The target is a prophage protein, or possibly one domain of it: MHIKPKVEVNQLNFLASQKVVSFTQTIDSTNYNVKTDELGHKVIPAGTVFPTNDDKAIGVTYNEVDVTNGPQPVAVIQEGWLLGQRLPVVPTTAAITAMSTIHFKDIADLNTDAGSGE

The starting binder is a nanobody, numbered sequentially along its chain: QVQLVESGGGLVQTGDSLRLSCAASGRFSDNMTFGWFRQAPGKERELVAAINWAVDITYYADFAKGRFTISRDNAKNMLYLRMSSLKPEDTAVYYCAASPPFASFNRRERYVYWGQGTQVTVSS

Here is the predicted structure of the unmutated complex.
């Protein structure tokens, strides 16, 4: 008789193509994009620019990962076509430039969204 | 809907190896994560291992590292757990499970599709 629901993940499909190249990296709770969820877990969302959202970016995390109990493996997409508007973290211009093998199919709309605050 | 059916459980002796199979059917995304869980009597279900259906990433609980191997055969829609160096404490019902696309593989609450389980019993 539980009235508290499970936390549900509503992840938009941010892949413009299923053809991606990914590599396993280690990620932990020091990551800039860590969130604490309703259950107290430390979670890094899928679609996080990795390792940082700046000119050091190498790729975008494929999967959500729980880092509450220490470092964990995560798949990092380093080549492929993505939909940047569907990412939970808006890539900076520096990150987009650094990730030269990541292509944003929606780049024209993404730049519009990134620049819409001007 | 994803349907999951486990097989390959049974009674084995300490030190034996055993391979569990899980047949996945229905409609599911390549971006889903599949995992093996186990539940010993009086204990909560615990994650054993997980694998993503599309990208080449796996996860293993500490007790499974070095002894268990998760794998998949996408052409046959099969998930496997090869268990070696089995111990009496590995005795449990083993479940195949799946999570929504892009979900974390190491969070039990993300797994929303479950098989009925297969019993593994490891005798002394």
């Amino acid at each position: 008789m539980h009235i508290k629901p499970k936390v549900e993940v509503n992840q938009l499909n941010f892949l413009a193509s299923q053809k991606v190249v990914s590599f396993t990296q280690t990620i932990d709770s020091t990551n800039y994009n860590v969130k604490t969820d309703e259950l107290g877990h430390k979670v890094i969302p899928a679609g996080t620019v990795f390792p940082t959202n700046d000119d050091k970016a190498i790729g975008v995390t494929y999967n959500e990962v729980d880092v509450t109990n220490g470092p964990q493996p995560v798949a990092v997409i380093q080549e492929g076509w993505l939909l940047g508007q569907r990412l939970p973290v808006v890539p900076t211009t520096a990150a987009i430039t650094a990730m030269s093998t990541i292509h944003f199919k929606d780049i024209a709309d993404l730049n519009t969204d990134a620049g819409s605050g001007e | 809907q994803v349907q999951l059916v486990e097989s390959g459980g049974g009674l084995v002796q300490t030190g034996d190896s055993l391979r569990l199979s899980c047949a996945a059917s229905g409609r599911f995304s390549d971006n889903m994560t599949f995992g093996w869980f186990r539940q010993a009597p009086g204990k909560e279900r615990e994650l054993v291992a997980a694998i993503n259906w599309a990208v080449d990433i796996t996860y293993y609980a500490d007790f499974a590292k070095g002894r268990f191997t998760i794998s998949r055969d996408n052409a046959k829609n099969m998930l496997y757990l090869r268990m070696s160096s089995l111990k009496p404490e590995d005795t449990a019902v083993y479940y195949c499970a799946a999570s929504p696309p892009f979900a974390s593989f190491n969070r039990r609450e993300r797994y929303v599709y479950w098989g009925q389980g297969t019993q593994v019993t490891v005798s002394s």

All structures and binding effects here are computational predictions, with no experimental measurements behind them.

Round 1 changes Phe102 to Leu, Ala103 to His and Ser104 to Ile in the binder's CDR3 loop. By the model, the variant is much less likely to bind, so the starting design remains the template. Phe102 normally nestles among the target's Gln11, Asn13, Phe14, Leu15 and Tyr62, which a smaller leucine may fill poorly. The variant cannot be placed reliably, so its own contacts are unknown.

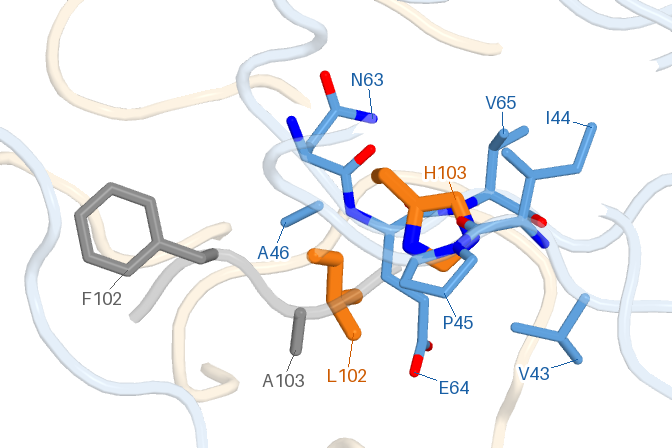
Phe102 to Leu and Ala103 to His, overlaid on the template's pose near target Ala46, Asn63 and Glu64, with old side chains gray, new ones orange and target residues blue. Dashes in these pictures mark polar contacts in a single prediction; the text goes by what most predictions agree on, which may be fewer bonds.

Round 2 tries Asn31 to Asp and Thr33 to Ile in CDR1, with Glu109 to Arg in CDR3. Binding becomes far less likely in the model, and no dependable pose emerges. Only Asn31 had a firm contact, hydrogen-bonding to the target's Tyr62. Aspartate's charge and inability to donate a side-chain hydrogen bond could matter there.

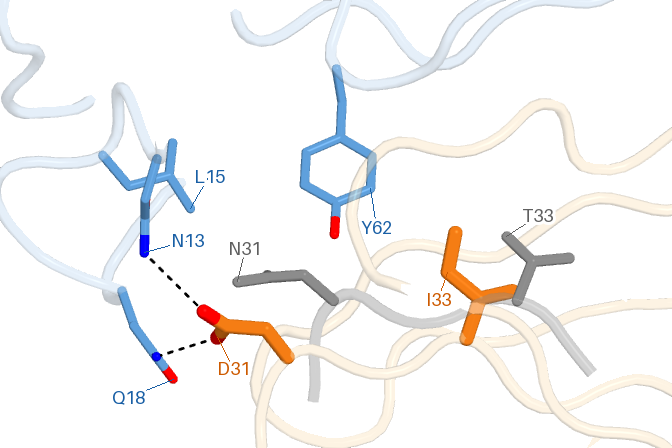
Asn31 to Asp and Thr33 to Ile, with target Gln18 and Tyr62.

Round 3 combines Asp30 to Lys, Ile57 to Asn and Phe105 to Met. The model rates this much less likely to bind and leaves its position uncertain. Ile57, in CDR2, lay against the target's Pro73, Val74 and Ala75, a nonpolar patch that probably suits asparagine poorly.

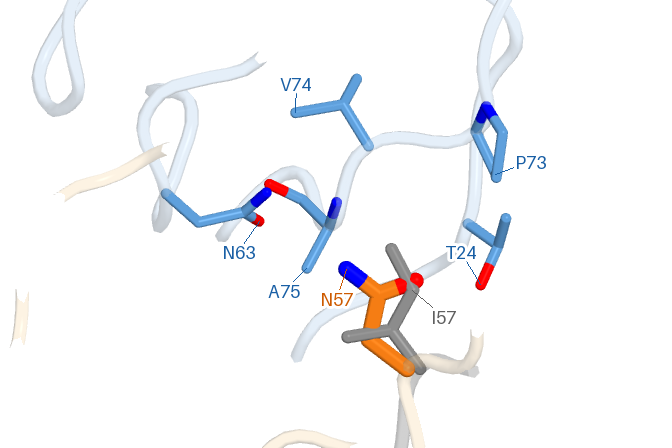
Ile57 to Asn, overlaid near target Pro73, Val74 and Ala75.

In round 4, Arg107 to Thr, Arg110 to Ser and Tyr111 to Arg sharply lower the predicted chance of binding. No clear pose forms. Arg107 made salt bridges with the target's Asp37 and Asp66, and Arg110 with its Glu64; short, neutral side chains cannot replace those charge pairs.

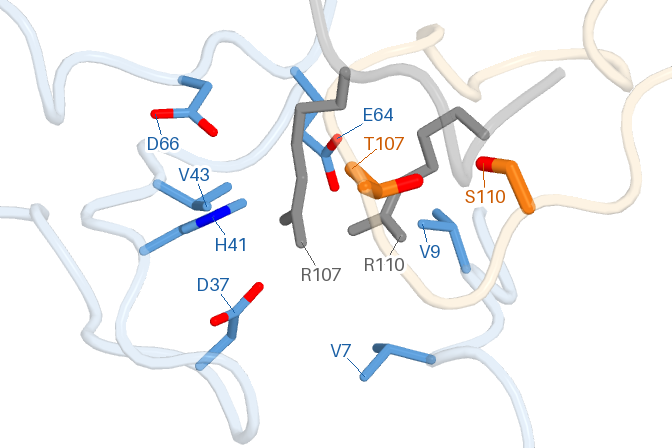
Arg107 to Thr and Arg110 to Ser, overlaid near target Asp37, Glu64 and Asp66.

Round 5 brings Asn52 to Phe, Pro101 to Arg, Ser104 to His and Phe105 to Ile. This variant is far less likely to bind, by the model, and its placement is unresolved. Ser104 sat close against the target's Glu64 and Val65, where histidine may be too bulky.

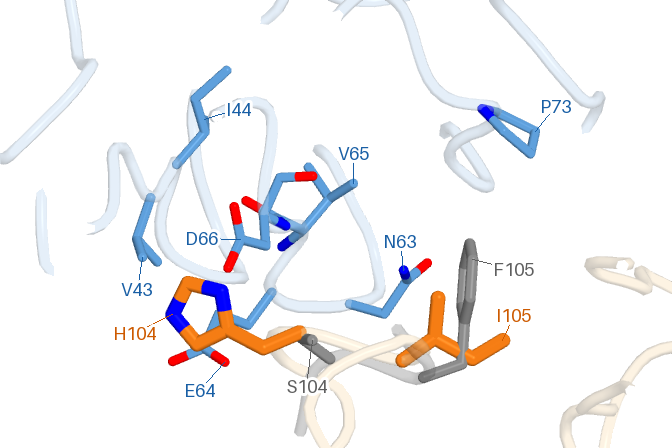
Ser104 to His and Phe105 to Ile, overlaid near target Glu64, Val65 and Pro73.

Round 6 substitutes Val55 to Ala, Tyr59 to Ser and Ser104 to Thr. Predicted binding is much less likely, with no trustworthy pose. Val55 touched the target's Tyr62 and Tyr59 its Pro73, so shrinking both plausibly gives up useful packing.

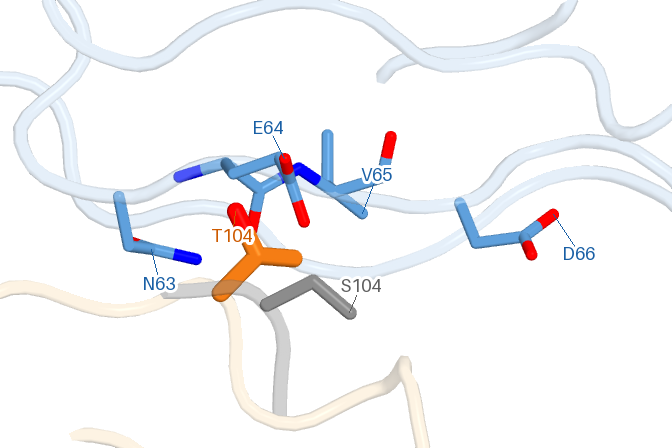
Ser104 to Thr, overlaid near target Glu64 and Val65.

Round 7 tests Val55 to Leu, Ser104 to Pro and Arg110 to Asn. The modelled chance of binding falls steeply, and the complex is poorly defined. Ser104's backbone hydrogen-bonded to the target's Glu64, but proline has no backbone NH to donate. Asparagine also forfeits the salt bridge to that glutamate.

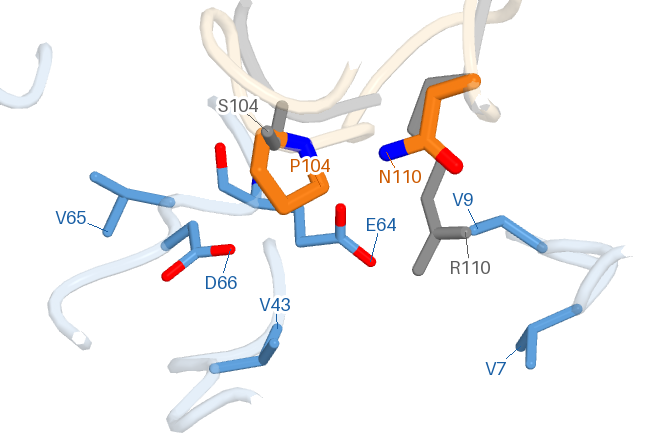
Ser104 to Pro and Arg110 to Asn, overlaid near target Val9 and Glu64.

Round 8 makes Asn52 to Leu, Ile57 to Val and Arg110 to Lys. The model finds this more likely to bind, and it becomes the template. Leu52 extends its contact from the target's Tyr62 to Asn63, Val57 retains only Ala75, and Lys110 keeps the Glu64 salt bridge. The binder's Tyr59 gains a hydrogen bond to Ala75's backbone, while Ser104 loses its backbone bond to Glu64. Better packing around Tyr62 may contribute, though no substitution is tested alone.

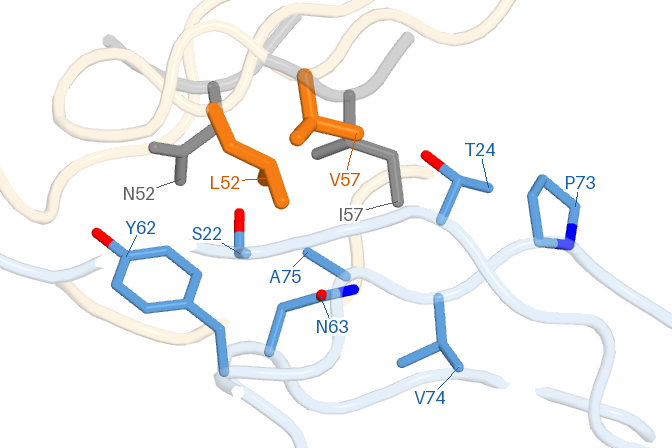
Ile57 to Val and Asn52 to Leu, with target Tyr62, Asn63 and Ala75.

Round 9 introduces Asp30 to Asn, Val57 to Ile and Tyr59 to Gly. Binding is predicted to be less likely, so the template stays. Ile57 reaches further, to the target's Ser22 and Phe23, but Gly59 gives up both the Pro73 contact and the Ala75 hydrogen bond. Losing the tyrosine seems the likelier cost.

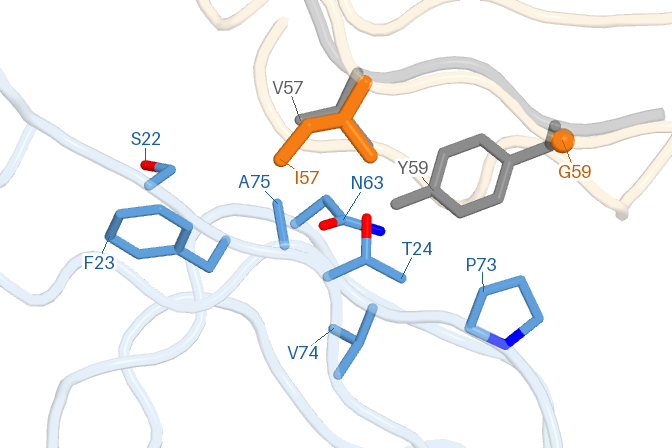
Val57 to Ile and Tyr59 to Gly, with target Ser22, Phe23, Pro73 and Ala75.

With Asn31 to Asp, Tyr59 to Arg and Phe102 to Trp, round 10 is much less likely to bind in the model. No reliable pose appears. All were contact residues, including Asn31, by now hydrogen-bonded to the target's Gln18 as well as Tyr62, so the cause is hard to assign.

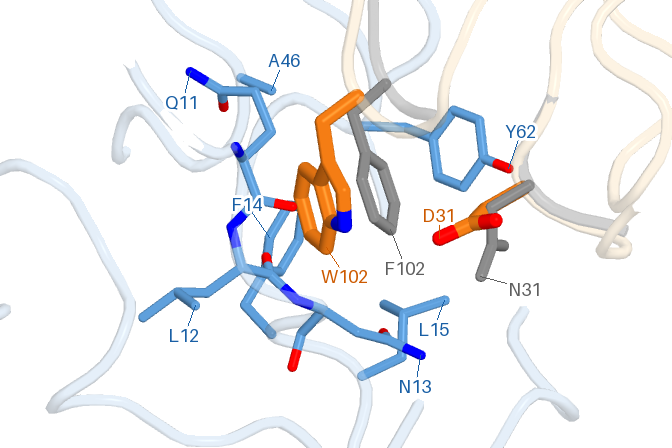
Phe102 to Trp and Asn31 to Asp, overlaid near target Asn13, Leu15 and Tyr62.

Round 11 changes Asn31 to Asp, Val57 to Ala, Ala103 to Gly and Arg107 to Asn. The model considers binding far less likely and cannot settle on a pose. Neutral Asn107 cannot form salt bridges with the target's Asp37 and Asp66, and the recurring Asp31 is another suspect.

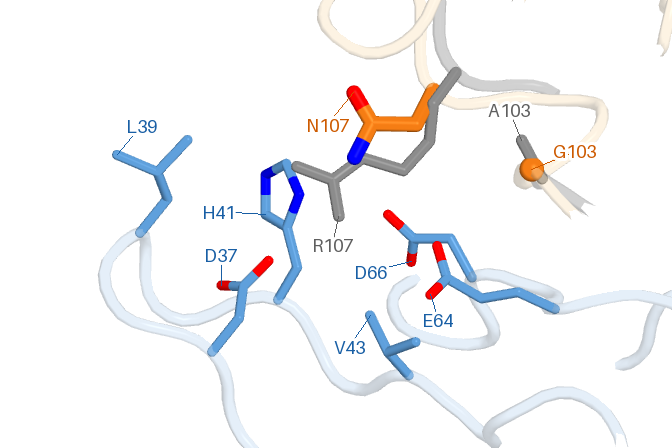
Arg107 to Asn and Ala103 to Gly, with target Asp37, Glu64 and Asp66.

Round 12 tries Asn31 to Lys, Ala54 to Arg and Val55 to Met, and the predicted likelihood of binding drops. Arg54 hydrogen-bonds to the backbone of the target's Gln18, and Met55 reaches Val20 and Ser22. These gains apparently fail to offset losing Asn31's hydrogen bonds and the contacts with target Ala75 and, from Phe102, Leu15.

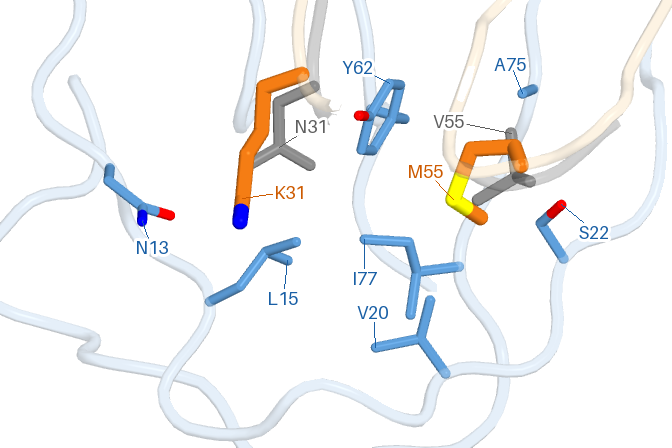
Val55 to Met and Asn31 to Lys, with target Val20, Ser22 and Tyr62.

Round 13 combines Ser29 to Asp, Asp30 to Lys and Ala54 to Leu. More likely to bind by the model, this variant takes over as the template. Ala54 only grazed the target's Gln18 and Tyr62, whereas leucine is large enough to rest against both. That is the most visible explanation, since positions 29 and 30 make little or no contact, although Phe102 slips away from target Leu15.

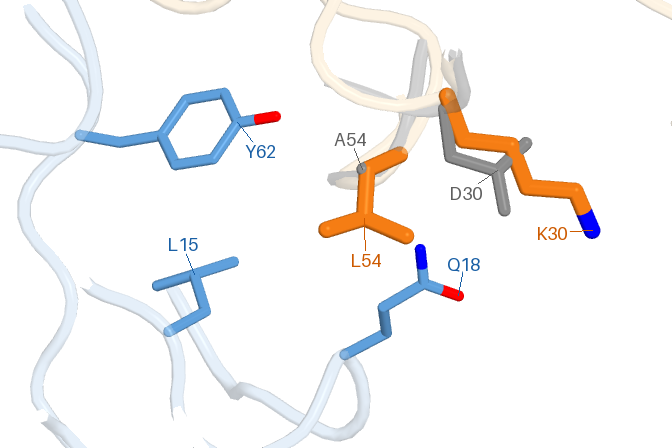
Ala54 to Leu and Asp30 to Lys, with target Leu15, Gln18 and Tyr62.

In round 14, Leu52 to Asn, Tyr59 to Phe, Phe102 to Tyr and Phe105 to Leu make binding much less likely in the model. Tyr102 adds a hydrogen bond to the target's Asn13 but loses Ala46. Asn52 lets go of Asn63, and both Phe59 and Leu105 leave Pro73. Other contacts form, so this reshuffling only partly explains so large a drop.

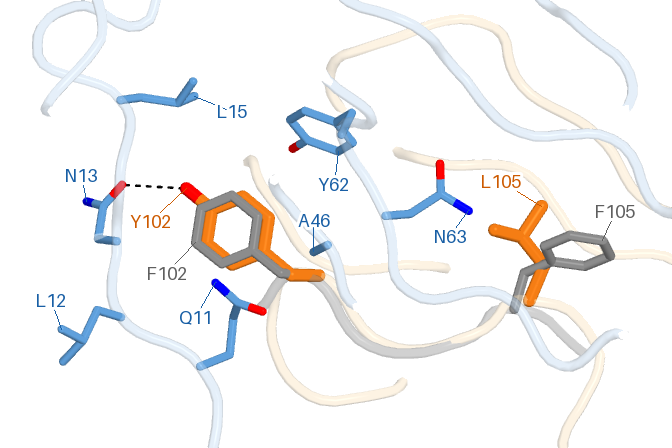
Phe102 to Tyr and Phe105 to Leu, with target Asn13, Ala46 and Asn63.

Round 15 brings Leu54 to Asn, Phe102 to Thr, Ser104 to Gly and Arg107 to Leu. The computed chance of binding plunges, and the pose shifts. Thr102 keeps the backbone hydrogen bond to the target's Glu64 but none of the ring's packing. Leu107 forms no salt bridges, and the binder's Glu109 ends up near the target's Asp37, where like charges probably repel.

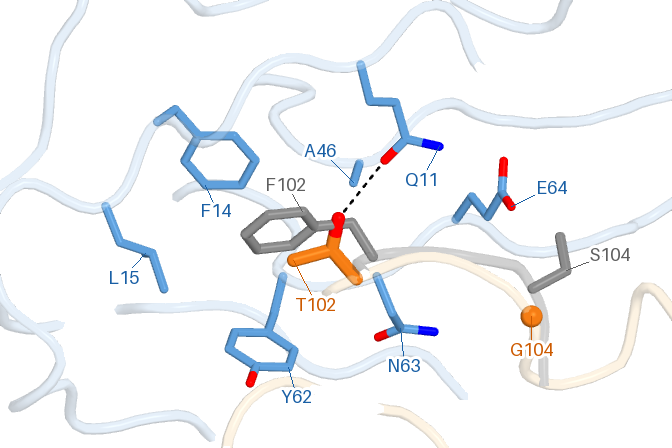
Phe102 to Thr and Ser104 to Gly, with target Phe14, Tyr62 and Glu64.

Round 16 substitutes Phe34 to Met, Val57 to Ala, Ser99 to Ala and Phe105 to Met. The model makes this more likely to bind, and it is carried forward as the template. The contacts do not readily explain why: Ala57 and Met105 only skim the target, and positions 34 and 99 make no lasting contact. The binder's Ser104 gains a hydrogen bond to target Val65's backbone while Asn106 loses one to Asp66's, so CDR3 may simply sit better.

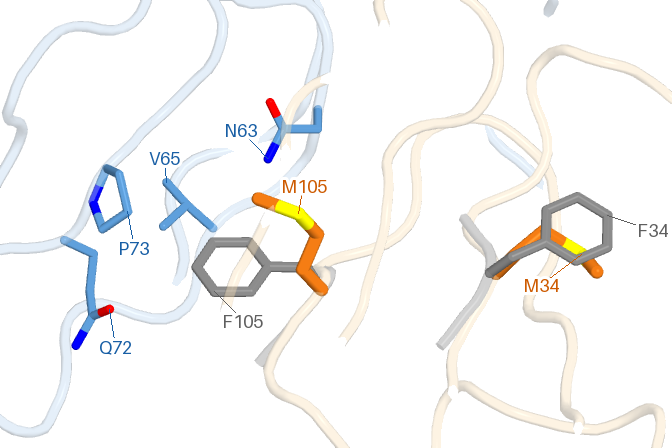
Phe105 to Met and Phe34 to Met, with target Asn63, Val65 and Pro73.

Round 17 tests Asn31 to Thr, Ala103 to Lys and Arg107 to His. By the model, it is less likely to bind than the template. Lys103 gains a salt bridge with the target's Glu64, but His107 trades the aspartate salt bridges for a hydrogen bond to Asp66. Thr31 loses the bond to Tyr62, and Ser104 its bonds to the target backbone, which together seem to outweigh the gain.

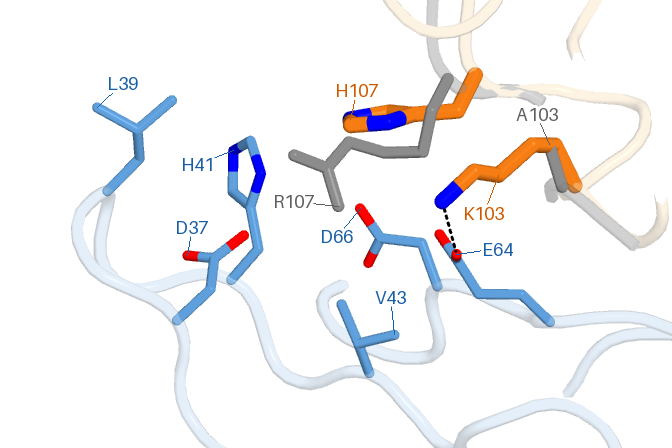
Arg107 to His and Ala103 to Lys, with target Asp37, Glu64 and Asp66.

Round 18 makes Pro100 to Ala, Phe102 to Trp and Arg107 to Asp. Binding is far less likely, the model predicts. Trp102 preserves phenylalanine's contacts, while Ala100 loses touch with the target's Asn10. The likeliest cause is Asp107, which puts a negative charge beside target Asp66 where a salt bridge used to be.

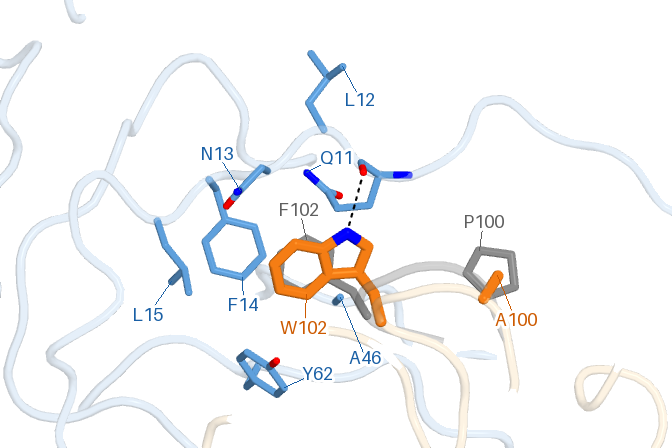
Phe102 to Trp and Pro100 to Ala, with target Gln11, Phe14 and Tyr62.

The best design is the round 16 template, which also carries substitutions from rounds 8 and 13. It has a confidently modelled interface and is predicted to be much more likely to bind than the start: QVQLVESGGGLVQTGDSLRLSCAASGRFDKNMTMGWFRQAPGKERELVAAILWLVDATYYADFAKGRFTISRDNAKNMLYLRMSSLKPEDTAVYYCAAAPPFASMNRREKYVYWGQGTQVTVSS

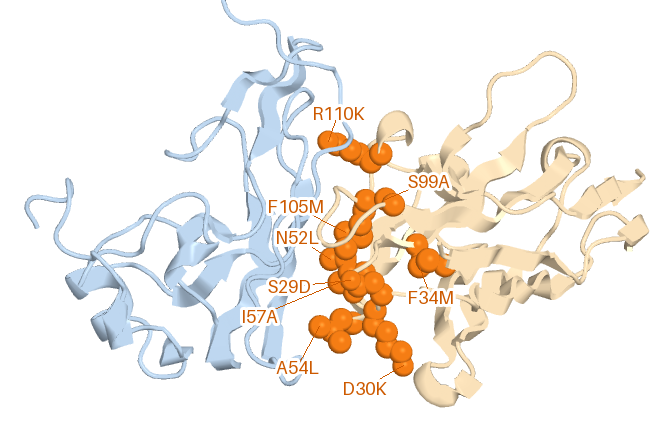
The final complex, with the target pale blue, the binder pale orange and side chains that differ from the start as orange spheres.

For this target, the predictions favor a binder that surrounds Tyr62: Asn31 offers it a hydrogen bond, while Leu52, Leu54 and Val55 supply nonpolar packing. They favor phenylalanine at binder position 102, set among the target's Gln11, Asn13, Phe14, Leu15 and Tyr62 and joined backbone to backbone with Glu64. A small serine at 104 hydrogen-bonds to target Glu64 and Val65, and Tyr59 covers target Pro73. The target's acidic residues call for positive partners: arginine at 107 for Asp37 and Asp66, and lysine or arginine at 110 for Glu64. Binder positions 57 and 105 can manage with little contact.

The predictions argue against removing those positive charges, placing an acid at 107 or 31, crowding 104, or stripping the rings from 59 and 102. Because every substitution came with others, these preferences are inferences from combinations.